# An antibody Fv against a Bdellovibrio KH domain protein

The target is a KH domain-containing protein from an unclassified Bdellovibrio. Its site combines a short helical stretch with loops bearing hydrophobic and charged side chains.

Target sequence: MSSRVHLPGTEISNTFISSHSQEDIRKDIGSLLKTILQRIVRNPNDVMVTYLIGDRTTVYSVAVHLDDYGYLLGRKGATINSLRSIARAMLARHEIRAVVDAPHTPFNGNQDDSY

Starting Fv: VH: EVQLVESGGGLIQPGGSLRLSCAASGLTLSNYFMSWVRQAPGKGLEWVSVIFPGGQTRYADSVKGRFTISRDNSKNTLYLQMNSLRAEDTAVYYCARIFFGPGSWGQGTLVTVSS VL: DIQMTQSPSSLSASVGDRVTITCQASQDIGWLLNWYQQKPGKAPKLLIYDTDDLETGVPSRFSGSGSGTDFTFTISSLQPEDIATYYCQQFGRATVTFGQGTRLEIK

Numbering runs sequentially along each chain. Residues marked heavy or light belong to the binder, and all others to the target. None of these binders has been made or assayed; structures and binding effects alike are predictions. Each step modifies the best design so far, called the parent.

## Heavy CDR2 and the light loops

If we swap in heavy p.Gly54Glu/light p.Leu32Phe, does the binder hold on any differently? Yes, its predicted hold is far weaker. In the parent, heavy Gly54 grazes His104 and light Leu32 rests against Gly70. The variant cannot be placed reliably, so contacts cannot explain the loss.

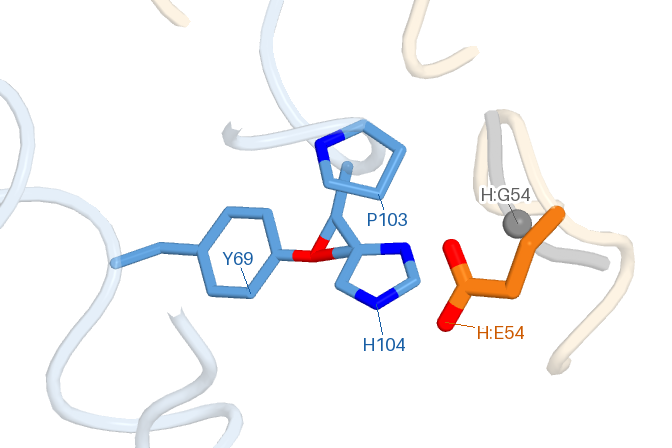
Heavy p.Gly54Glu is shown with Tyr69, Pro103 and His104, the old side chain gray, the new orange and target residues blue. These views use one predicted model apiece and draw its polar contacts as dashes; the text follows the consensus of the predictions, so the two can differ.

Is this binder improved by heavy p.Arg58Thr/light p.Thr95Gln? It appears so in the model, and this becomes the parent. Shortening heavy residue 58 gives up most of its Leu66 contact, while light residue 95 has no stable partner before or after. Heavy Phe100 leaves Pro106, but light Ala94 gains a backbone hydrogen bond to Asp67, suggesting an indirect benefit.

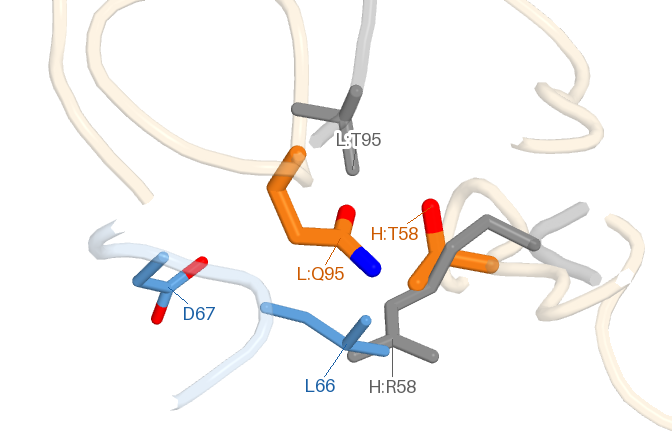
Heavy p.Arg58Thr/light p.Thr95Gln is shown with Leu66 and Asp67.

Is heavy p.Gly54Ala/light p.Gln95Pro an upgrade over the parent? No, it is a predicted sideways move, and the parent stays. Heavy residue 54 loses its faint His104 contact, and light residue 95 remains unengaged. The binder shifts, trading contacts at Thr105 and Pro106 for one at Pro103.

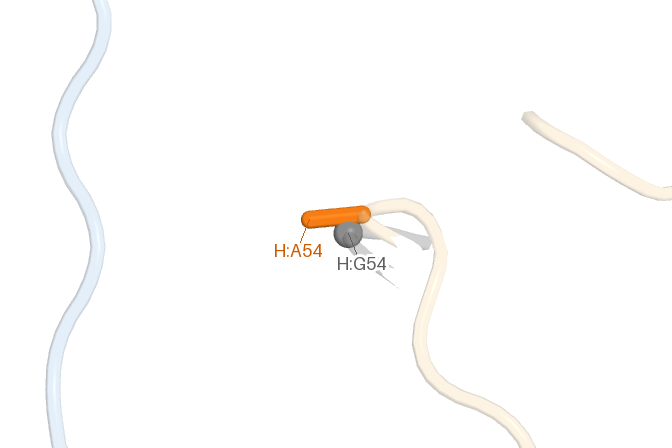
Heavy p.Gly54Ala is shown with the parent overlaid on the new pose and no target residue close enough to draw.

Is the heavy p.Phe52Leu/p.Pro53Ala variant a stronger binder? No, it is expected to bind about as well. Heavy Leu52 keeps Leu66 but loses Tyr69, and heavy Ala53 only skims His104 and Thr105, where proline sits snugly. Heavy Phe100 regains Pro106, perhaps compensating.

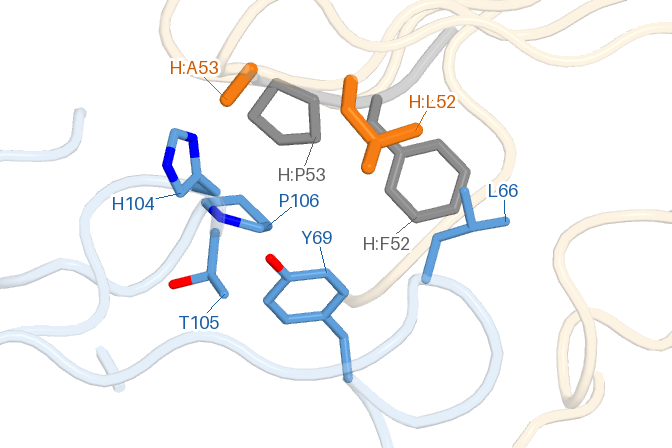
Heavy p.Phe52Leu/p.Pro53Ala appears with Leu66, Tyr69, His104, Thr105 and Pro106.

Does heavy p.Asn31Thr/p.Phe52Leu/light p.Leu32His leave binding intact? No, it impairs predicted binding. Heavy residue 31 stops brushing Pro106, and a shifted pose separates heavy Pro53 from Thr105. Heavy Leu52 retains Leu66 and Tyr69. Light His32 still meets Gly70, though a polar ring may suit this bare patch of helix less than leucine does.

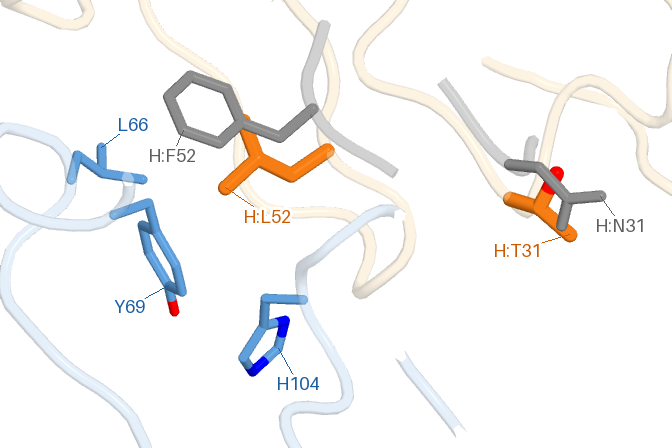
Heavy p.Asn31Thr/p.Phe52Leu appears with Leu66, Tyr69 and His104.

Is binding impaired by heavy p.Gly54Ser/light p.Asp53Leu? No, it is preserved in the model, without gain, so the parent stays. Light residue 53 exchanges salt bridges to Arg75 and Lys76 for packing against Lys76, and heavy residue 54 loses touch with His104. The pose also shifts, and new packing elsewhere may offset the missing charge.

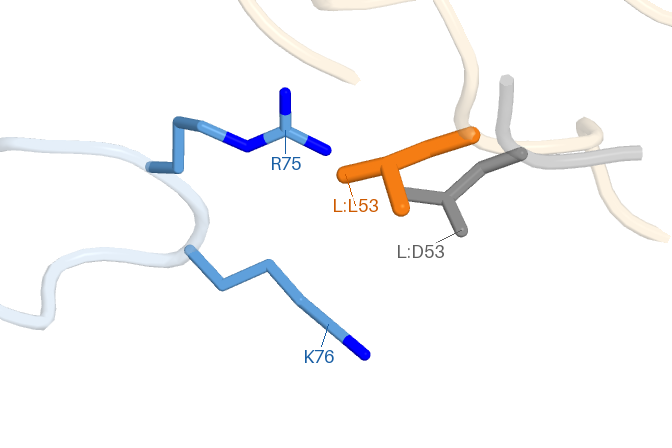
Light p.Asp53Leu is shown with Arg75 and Lys76.

## Light CDR3 and the CDR2 loops

If we swap in heavy p.Pro53Ile/light p.Ala94Gly, does the grip change? Yes, it is predicted to loosen. Heavy Ile53 keeps proline's contacts with His104 and Thr105 as the pose shifts. Light Gly94, however, loses alanine's packing against Leu66 and its backbone hydrogen bond to Asp67. The methyl group plausibly both fills space and steadies the loop.

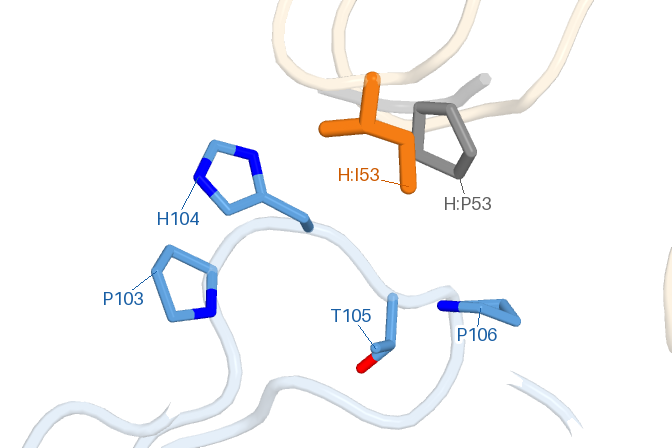
Heavy p.Pro53Ile appears with Pro103, His104, Thr105 and Pro106.

Is this binder improved by light p.Leu32Met/p.Gly92Asp? The prediction says so, and both replacements carry forward. Light Gly92 only brushes Asp67, whereas aspartate forms a salt bridge and a backbone hydrogen bond with Arg42. Its negative charge may also ease repulsion between Arg42 and light Arg93. Light Met32 keeps leucine's Gly70 contact, and the two contributions cannot be separated.

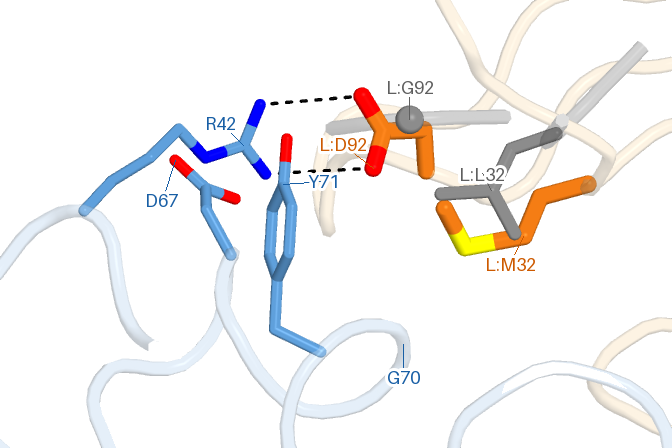
Light p.Leu32Met/p.Gly92Asp is shown with Arg42, Asp67, Gly70 and Tyr71.

Is heavy p.Phe52Arg/light p.Asp53Gly an upgrade? No, it is a computed downgrade. Heavy Arg52 loses Tyr69 and brings a charge beside hydrophobic Leu66. Light residue 53 gives up its Lys76 salt bridge, which light Asp52 takes over. Backbone hydrogen bonds to Arg42, Asp67 and Arg75 also vanish. Since leucine is tolerated at each edited position, the new charge or added flexibility may be responsible.

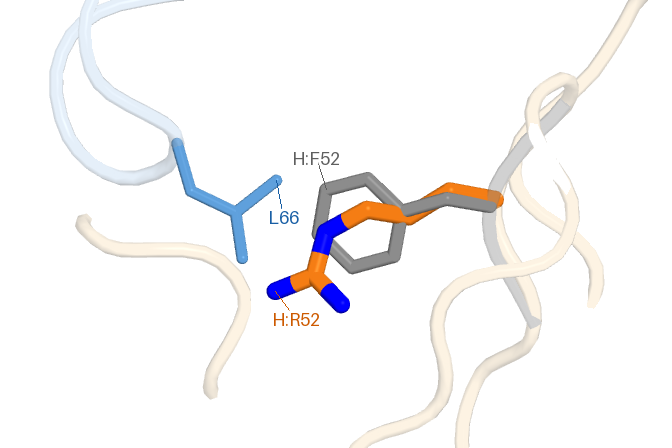
Heavy p.Phe52Arg appears with Leu66, the parent overlaid on the new pose.

## Heavy CDR3 at the helix, heavy CDR1 at His104

Is the heavy p.Phe99Leu/p.Phe100Leu variant a stronger binder? No, it is modelled as weaker. Heavy residue 99 has no lasting target contact in either form. Heavy Phe100 spans Tyr69, Gly70 and Leu73, while leucine reaches only Leu73, suggesting that a broad ring covers this surface better. Light Asp92 also loses its backbone hydrogen bond to Arg42.

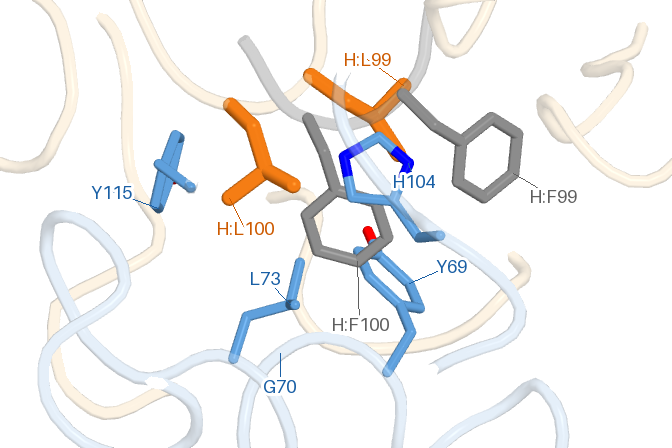
Heavy p.Phe99Leu/p.Phe100Leu is shown with Tyr69, Gly70, Leu73, His104 and Tyr115.

Does heavy p.Tyr32Asn/p.Phe100Val/light p.Trp31Tyr leave binding intact? No, predicted binding suffers. All three side chains shrink and the pose moves. Heavy residue 32 loses its Asp113 hydrogen bond and most of its His104 contact, heavy Val100 retains only Leu73, and light Tyr31 keeps Arg75 but not Gly74. Any of these losses could matter.

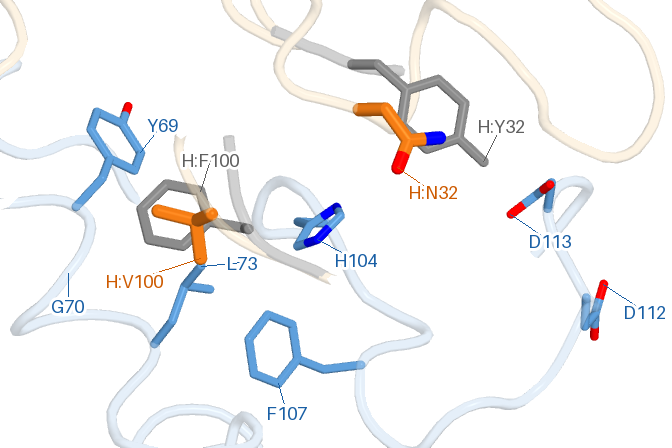
Heavy p.Tyr32Asn/p.Phe100Val appears with target residues including Tyr69, Gly70, Leu73, His104 and Asp113.

Is binding impaired by heavy p.Asn31Thr/p.Phe99Arg/light p.Phe91Tyr? Not at all; it is enhanced in the model, giving a new parent. Heavy Thr31 settles against His104, which asparagine only grazes. Heavy Arg99 gains a faint Leu66 contact, and light residue 91 remains unengaged. Closer His104 packing may help outweigh the loss of light Asp92's backbone hydrogen bond and light Arg93's packing, both at Arg42, but no replacement is isolated.

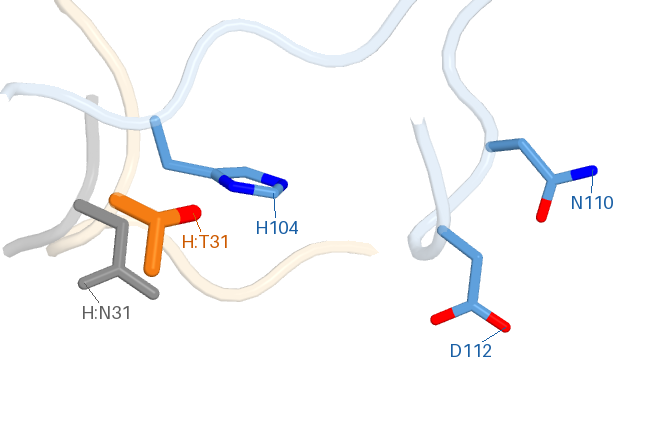
Heavy p.Asn31Thr is shown with His104, Asn110 and Asp112.

If we swap in heavy p.Thr31Leu/p.Phe100Tyr/light p.Asp52Tyr, does the binder hold on differently? Yes, it is expected to hold less well. Heavy Leu31 keeps His104, and heavy Tyr100 keeps the helix contacts while adding a hydrogen bond to the Gly70 backbone. Light residue 52 trades its Arg75 salt bridge for packing. That lost charge pair, or the cost of burying a hydroxyl, may outweigh the new bond.

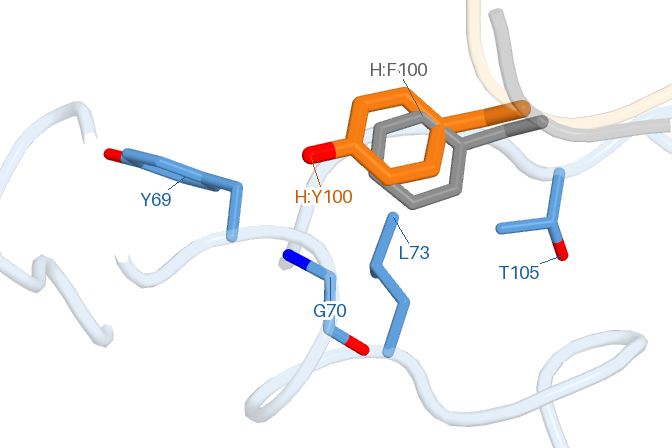
Heavy p.Phe100Tyr appears with Tyr69, Gly70, Leu73 and Thr105.

Is this binder improved by heavy p.Thr31Ile/p.Thr57Asn? It appears not; predicted binding hardly changes, and the parent stays. Heavy Ile31, branched like threonine, still lies against His104. Heavy residue 57 loses only a glancing Leu66 contact.

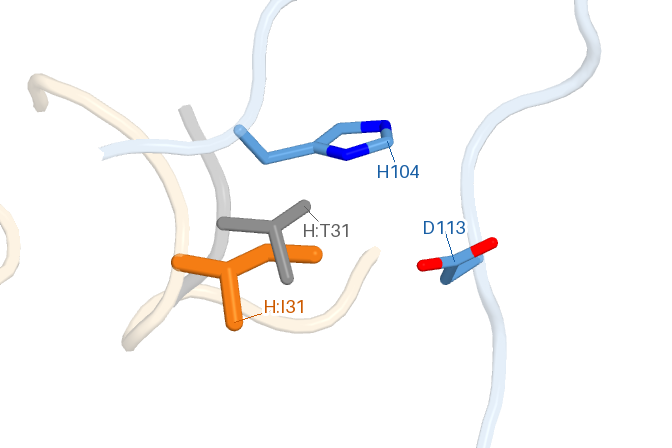
Heavy p.Thr31Ile is shown with His104 and Asp113.

Is heavy p.Thr31Ser/p.Tyr32His/p.Phe100Ile an upgrade? No, it is a large predicted downgrade. Heavy Ser31 merely skims His104, heavy His32 loses tyrosine's contacts with His104 and Pro106, and heavy Ile100 keeps Leu73 but releases Tyr69 and Gly70. Light Asp50 and light Asp53 lose their bonds to Arg75. New hydrogen bonds to His104 and Lys76 apparently cannot repay such widespread losses.

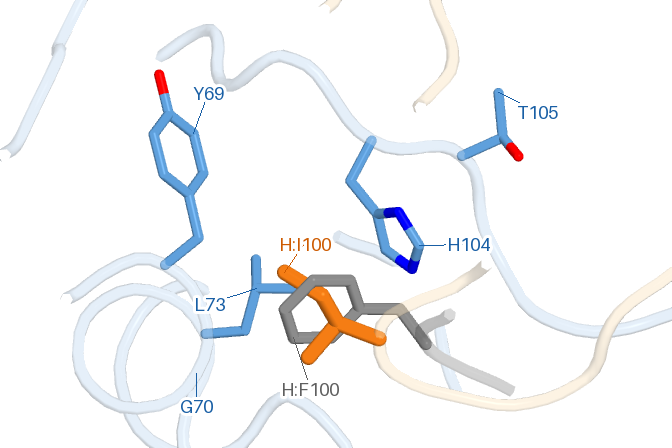
Heavy p.Phe100Ile appears with Tyr69, Gly70, Leu73, His104 and Thr105.

## The whole interface

The best design carries heavy p.Asn31Thr/p.Arg58Thr/p.Phe99Arg and light p.Leu32Met/p.Phe91Tyr/p.Gly92Asp/p.Thr95Gln. It is predicted to bind far better than the starting Fv.

Final Fv: VH: EVQLVESGGGLIQPGGSLRLSCAASGLTLSTYFMSWVRQAPGKGLEWVSVIFPGGQTTYADSVKGRFTISRDNSKNTLYLQMNSLRAEDTAVYYCARIRFGPGSWGQGTLVTVSS VL: DIQMTQSPSSLSASVGDRVTITCQASQDIGWMLNWYQQKPGKAPKLLIYDTDDLETGVPSRFSGSGSGTDFTFTISSLQPEDIATYYCQQYDRAQVTFGQGTRLEIK

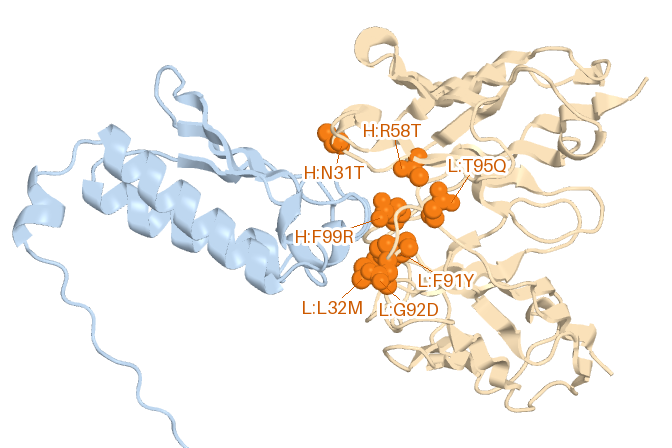
The final complex shows the target in pale blue and the binder in pale orange, with side chains that differ from the start as orange spheres.

The predictions favor an aromatic center: heavy Phe100 across Tyr69, Gly70 and Leu73, flanked by heavy Phe33 at Tyr69 and light Trp31 at Gly74 and Arg75. They also favor a hydrophobic heavy residue 52 against Leu66, a flexible nonpolar light residue 32 over Gly70, and light Ala94 beside Leu66 and Asp67. At His104, they prefer heavy Tyr32 alongside threonine or isoleucine at heavy position 31.

Around the basic rim, the predictions favor acids, with light Asp92 facing Arg42 and light Asp52 facing Arg75; the charge of light Asp53 seems more dispensable. They argue against smaller aliphatic side chains at heavy position 100, and even tyrosine there appears only in a weaker design. Rings at light position 32, smaller residues at heavy position 32, arginine at heavy position 52 and glycine at light position 94 also look best avoided, although each warning is inferred from replacements made in combination.